Student: Which surface of the target does this nanobody cover?

Tutor: It covers several strands and the neighbouring helices of a FeoA-like domain protein from Bacillota, a family linked to ferrous iron transport. Every structure and every verdict on binding here comes from prediction rather than measurement.

Student: The target sequence is: MFLTKAKVGQTVNIVKIEGKEKNQKFLFSLGCFEGESITLISILGGNYIVNIKDGRYAIDESLARSIVIQV

The starting nanobody is: QVQLVESGGGLVQAGGSLRLSCAASGSDGGILIMGWYRQAPGKQRELVAAILSFGRPSYGDFVKGRFTISRGNAKNTVYLQMNSLSVEDTAVYYCAAAFEDRSGEITNYWGQGTQVTVSS

Computed backbone of the complex, before any changes:
Amino acid sequence: MFLTKAKVGQTVNIVKIEGKEKNQKFLFSLGCFEGESITLISILGGNYIVNIKDGRYAIDESLARSIVIQV
Amino acid sequence: QVQLVESGGGLVQAGGSLRLSCAASGSDGGILIMGWYRQAPGKQRELVAAILSFGRPSYGDFVKGRFTISRGNAKNTVYLQMNSLSVEDTAVYYCAAAFEDRSGEITNYWGQGTQVTVSS
């Protein structure tokens, strides 16, 4: 599953990061690694607001589709 | 608490350009995302352009390089430069933002919208 299928308010575990190298590098800079938790806080017009570790970040659908999660 | 004020919409001929502006006021804390969304009659609201974390821009697929989002010197203002407009770009354009308040609560805000009309 991609993060785009998570429910608002849900905390899930990251299985892997995939997709374009540019997107993977950006996600790694946020702390998005295999085994880390990510919380989907809200969605604003197809953009995803997430909590990763101690940070809140806005990512687009392309970035969110690069995050493979386990429910 | 947070107010978003759009300006710059109007009537323009196909092939023309417009620049939209949006300023946030009343914010005390962090804007997580700020950008532009549009809605044409009978259609769903869709992303046009947004400034993501660390200033990374994001565009809807239909933009195809025609529009550019930028942030003003004050981080509470975004601009949308729209070039090569076509009649299919006719819509109400909304500014929107997500804001984290002092308590850590995240709230989405929408502007009232500005009409963009492209004539052939």

Numbering runs sequentially along each chain, with no antibody scheme. Binder L52, in CDR2, rests against target A58, I59 and D60. What does L52H do?

Tutor: The modelled interaction gets weaker, and the mutant has no reliable placement. Polar histidine probably suits that patch less than leucine does.

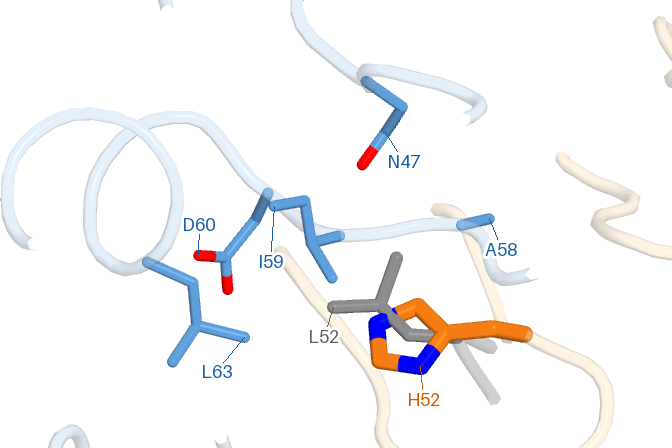
L52H is shown near target A58, I59 and D60, with the old side chain gray, the new one orange and target residues blue. In every panel, a dashed line is a polar contact in that particular model; the discussion ignores those that don't recur across predictions.

Student: Binder R56, in CDR2, hydrogen-bonds to target N23 and touches F26 and L63. What about R56Y?

Tutor: Predicted strength stays about level. Tyrosine keeps only the F26 contact, where aromatic packing may offset the losses. The starting design remains the current lead.

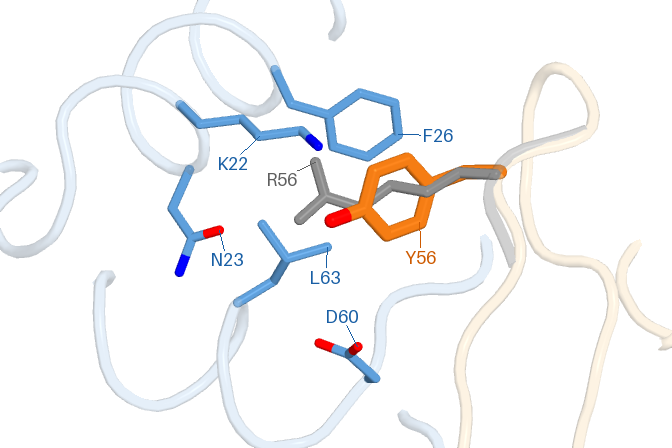
R56Y is shown with target N23, F26 and L63.

Student: And I33P, in CDR1, where isoleucine meets target N47 and A58?

Tutor: That makes the modelled interaction far weaker, with no dependable pose. Proline may distort the backbone while removing hydrophobic contact.

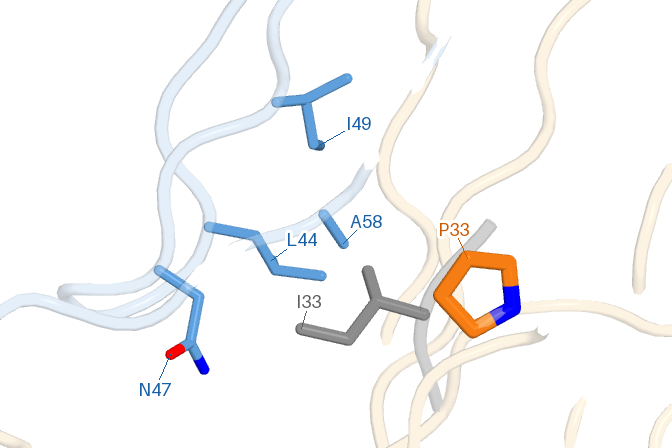
I33P is laid onto the earlier pose, beside target N47 and A58.

Student: Suppose binder R56, beside target N23, F26 and L63, changes together with CDR3's E100, which forms a salt bridge with the target's own R56. How does R56F with E100Y fare?

Tutor: The computed interaction is much weaker, and the placement uncertain. Losing the salt bridge is a plausible cause, but neither mutation is isolated.

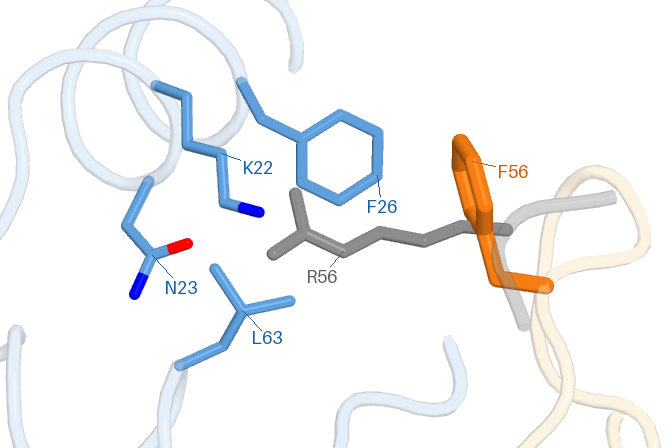
R56F is shown near target N23, F26 and L63.

Student: What if R56Q alone replaces the arginine facing those helical residues?

Tutor: The modelled interaction weakens. Glutamine only grazes target F26, and binder S53 loses its backbone pairing with target A58. Given the tyrosine result, covering F26 seems to matter.

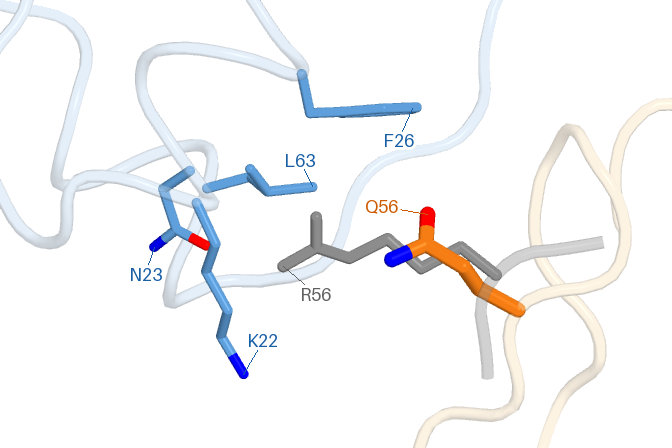
R56Q is shown with target N23, F26 and L63.

Student: Back at the leucine against target A58, I59 and D60, what about L52M?

Tutor: There is little predicted change, so it is not kept. Methionine holds the same contacts, suggesting that a flexible hydrophobic chain fits. Binder R56 gains a salt bridge to target D60, while binder S53 loses its contacts with target Y57 and A58.

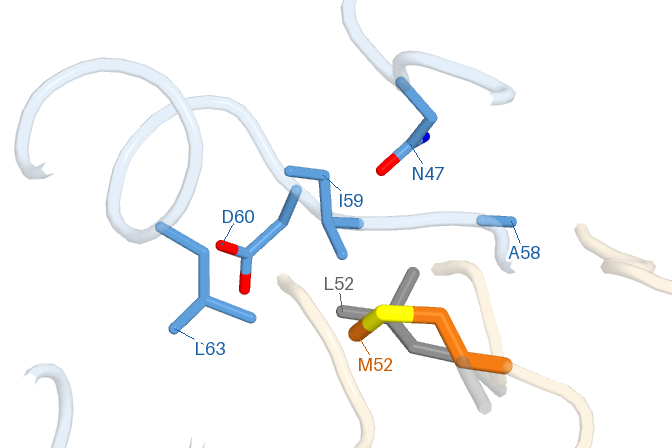
L52M is shown against target A58, I59 and D60.

Student: In CDR3, A98 touches target I49 and N108 touches target L44. What comes of A98M with N108Y?

Tutor: A far weaker modelled interaction, without a trustworthy pose. Both side chains grow, so either or both may crowd the strands.

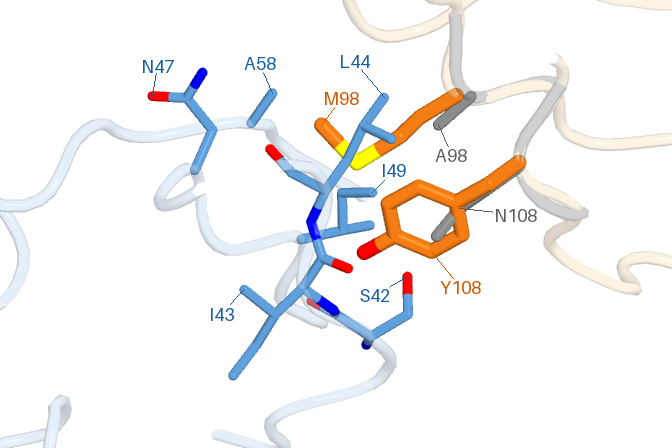
A98M and N108Y are laid onto the earlier pose, near target L44 and I49.

Student: Binder I106, also in CDR3, lies against target I41, I49 and R56. And I106E?

Tutor: The predicted interaction weakens sharply, and no pose is convincing. Placing a charge against two isoleucines probably costs more than the nearby arginine repays.

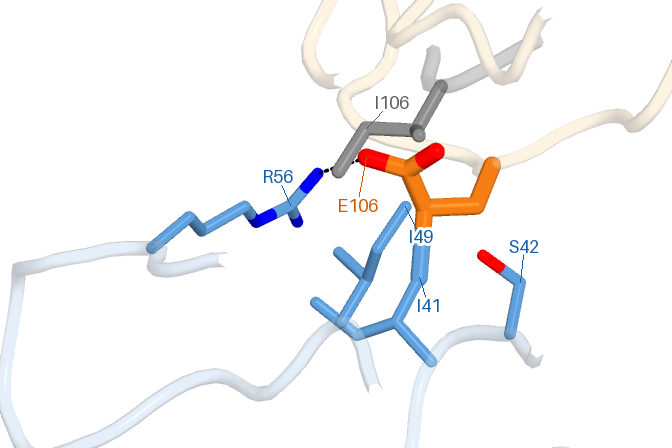
I106E is shown with target I41, I49 and R56.

Student: Binder S53, in CDR2, touches target Y57 and hydrogen-bonds to the backbone of A58. What does S53F do?

Tutor: It leaves the modelled interaction much weaker and the pose unresolved. A rigid ring may not fit so close to the target strand.

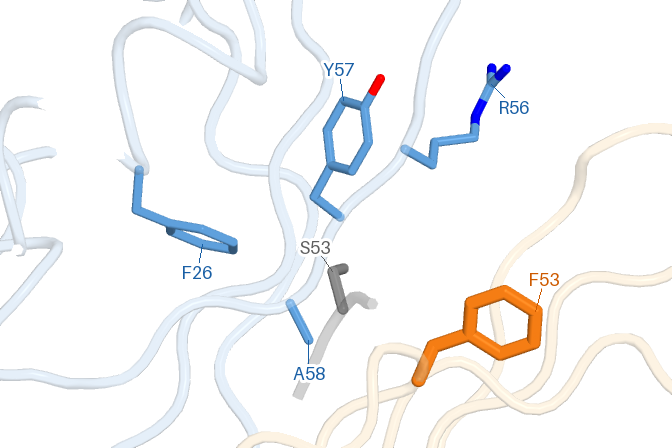
S53F is shown near target Y57 and A58.

Student: How about E100R, at the salt bridge to target R56?

Tutor: The computed interaction gets weaker. No reliable pose emerges, but exchanging attraction for repulsion between arginines is the likely reason.

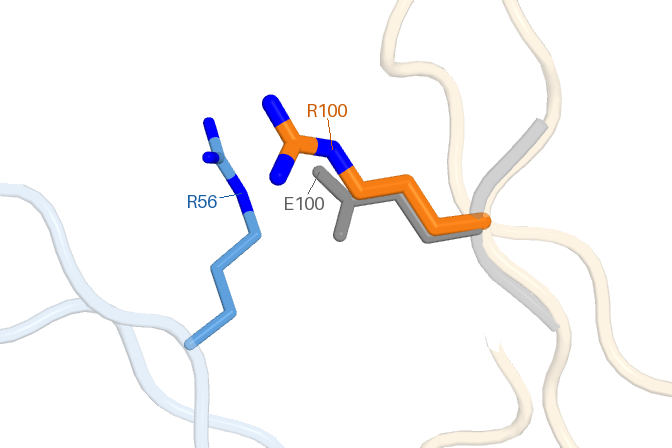
E100R is shown with target R56.

Student: And I106V, at the isoleucine touching target I41, I49 and R56?

Tutor: The modelled interaction gets stronger, and this mutant becomes the current lead. Valine touches only I41 here, so the contacts do not explain the gain. Perhaps a smaller hydrophobic group lets the loop settle more easily.

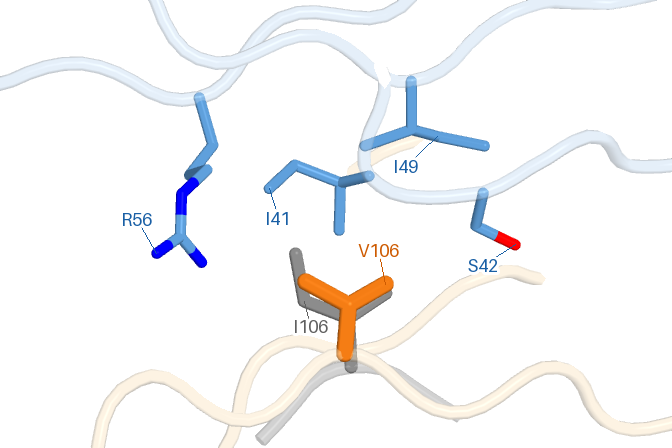
I106V is shown beside target I41, I49 and R56.

Student: Binder S58, in CDR2, touches and hydrogen-bonds to target D60. What happens with S58D?

Tutor: Predicted strength is about that of the current lead, which stays. Aspartate hydrogen-bonds to target N47, perhaps offsetting its like charge near D60. Binder L52 also reaches N47, while binder Y37 loses its bond there and binder R56 leaves target N23 and L63.

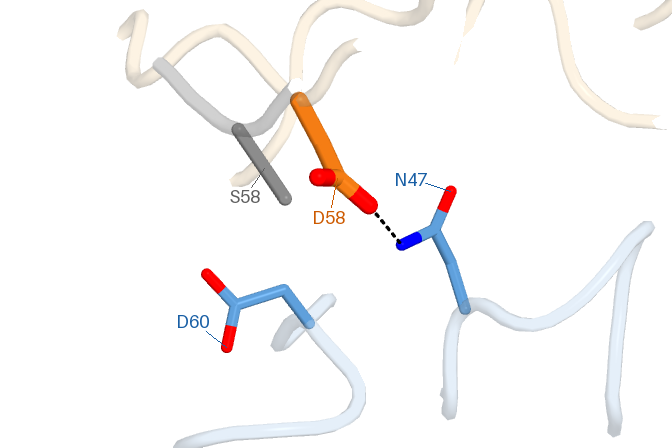
S58D is shown with target N47 and D60.

Student: And S58R, at that same serine beside target D60?

Tutor: The modelled interaction comes out weaker, although arginine forms a salt bridge with D60. Binder R56 loses the same contacts as with aspartate, so the contacts leave the difference unexplained.

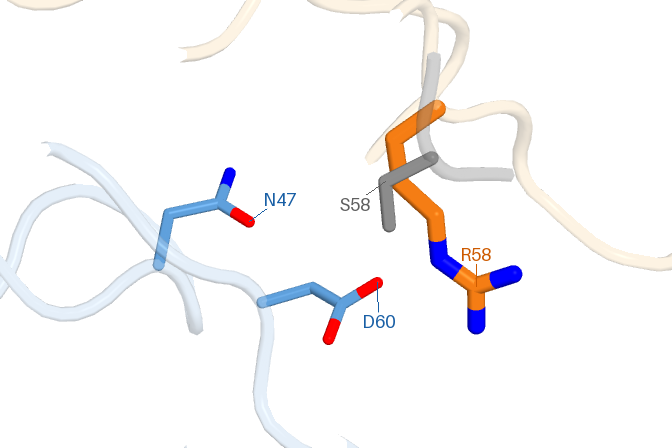
S58R is shown with target N47 and D60.

Student: Binder P57, in CDR2, makes no consistent target contact. What does P57L do?

Tutor: It strengthens the modelled interaction and joins I106V in the current lead. Leucine makes no consistent contact either, so replacing proline may let the loop shift. Binder I33 now reaches target L44, and binder L52 and S58 engage target N47. Hydrogen bonds from binder Y37, R56 and S58 to target N47, N23 and D60, respectively, disappear.

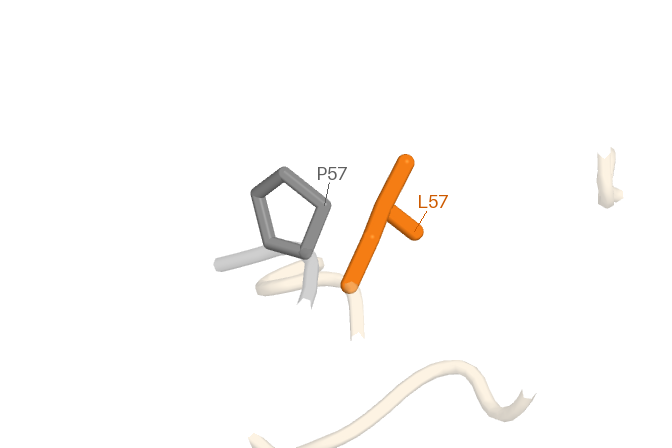
P57L is shown with no target residue close enough to draw.

Student: Binder I33 now lies among target L44, N47, I49 and A58. What about I33Y?

Tutor: The predicted interaction becomes far weaker. Tyrosine adds a hydrogen bond to N47 and keeps L44 and A58, but loses I49. The site seems to prefer a branched aliphatic chain.

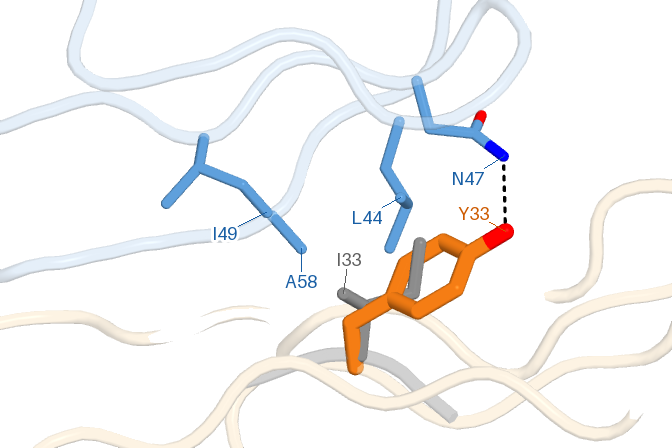
I33Y is shown among target L44, N47, I49 and A58.

Student: CDR1's L32 touches target R56, and binder S53 still meets target Y57 and A58. How does L32Q with S53Y fare?

Tutor: The modelled interaction is much weaker, with no credible placement. Another ring at position 53 echoes S53F, though L32Q could contribute.

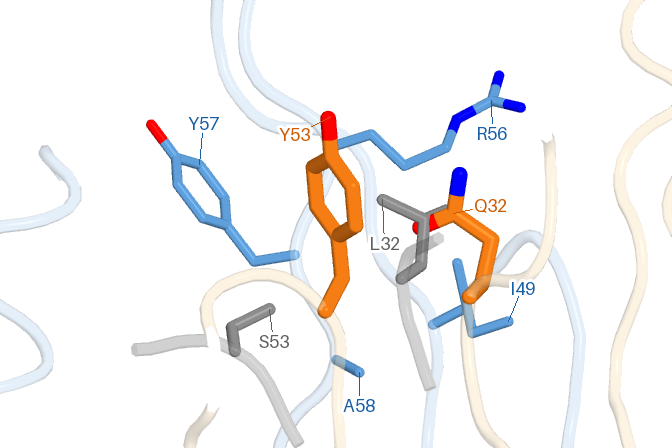
L32Q and S53Y are shown near target R56, Y57 and A58.

Student: And S53M alone, at that serine against target Y57 and A58?

Tutor: Computed strength hardly moves, and the current lead stands. Methionine keeps Y57 but loses the A58 hydrogen bonds. Binder V106 gains target R56, while binder I33 and A96 lose target L44. A flexible chain apparently fits where a ring struggles.

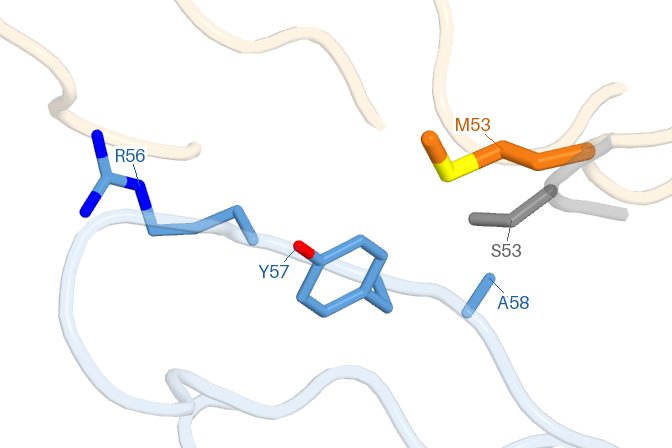
S53M is shown near target R56, Y57 and A58.

Student: What about I33L with E105Q? Binder I33 touches target L44, N47, I49 and A58, while E105, in CDR3, has no lasting contact.

Tutor: Together they make the modelled interaction stronger, and both are kept. Leucine retains those contacts, and Q105 still has no steady partner. Binder N108 gains a hydrogen bond to target S42, while binder A96 loses target L44. Leucine's shape or the removed charge might help, but their effects cannot be separated.

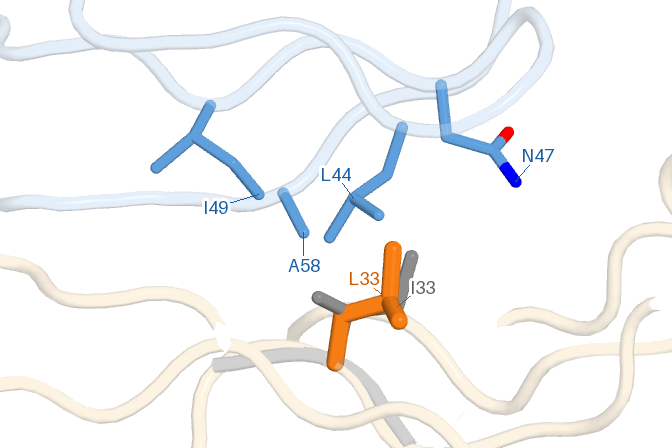
I33L is shown among target L44, N47, I49 and A58.

Student: Which design is best overall?

Tutor: The one carrying I33L, P57L, E105Q and I106V. Its interface is confidently predicted, and its modelled interaction is far stronger than the starting design's. Its sequence is: QVQLVESGGGLVQAGGSLRLSCAASGSDGGILLMGWYRQAPGKQRELVAAILSFGRLSYGDFVKGRFTISRGNAKNTVYLQMNSLSVEDTAVYYCAAAFEDRSGQVTNYWGQGTQVTVSS

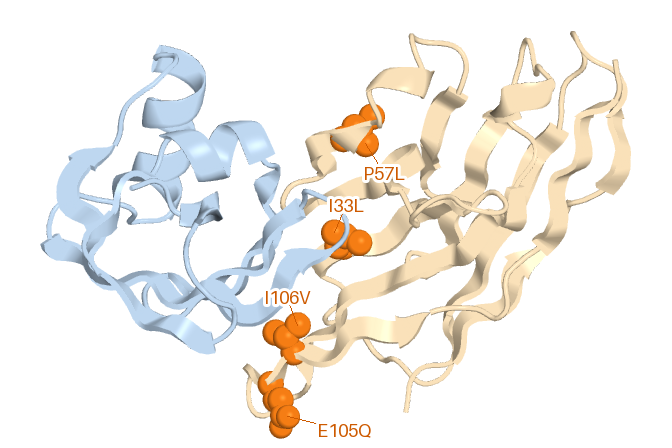
The final complex shows the target in pale blue and the binder in pale orange, with mutated side chains as orange spheres.

Student: So what does this target want from a binder?

Tutor: The predictions favor moderately sized hydrophobic side chains over the strands: binder L33 among target L44, N47, I49 and A58, binder L52 along target A58 to D60, and binder V106 against target I41, I49 and R56 in the final complex. They also favor an acid at binder 100 facing target R56, arginine or tyrosine at binder 56 covering target F26, a small or flexible residue at binder 53, and leucine over proline at binder 57.

Binder F54 covers target F26, L30 and Y57, and framework Y37 and W110 hold target L44, though no mutant tests these.

On the binder, the predictions argue against proline or tyrosine at 33, histidine at 52, aromatic rings at 53, glutamine at 56, arginine at 58 or 100, glutamate at 106, and enlarging 98 and 108 together. An added hydrogen bond or salt bridge does not by itself ensure a stronger predicted interaction.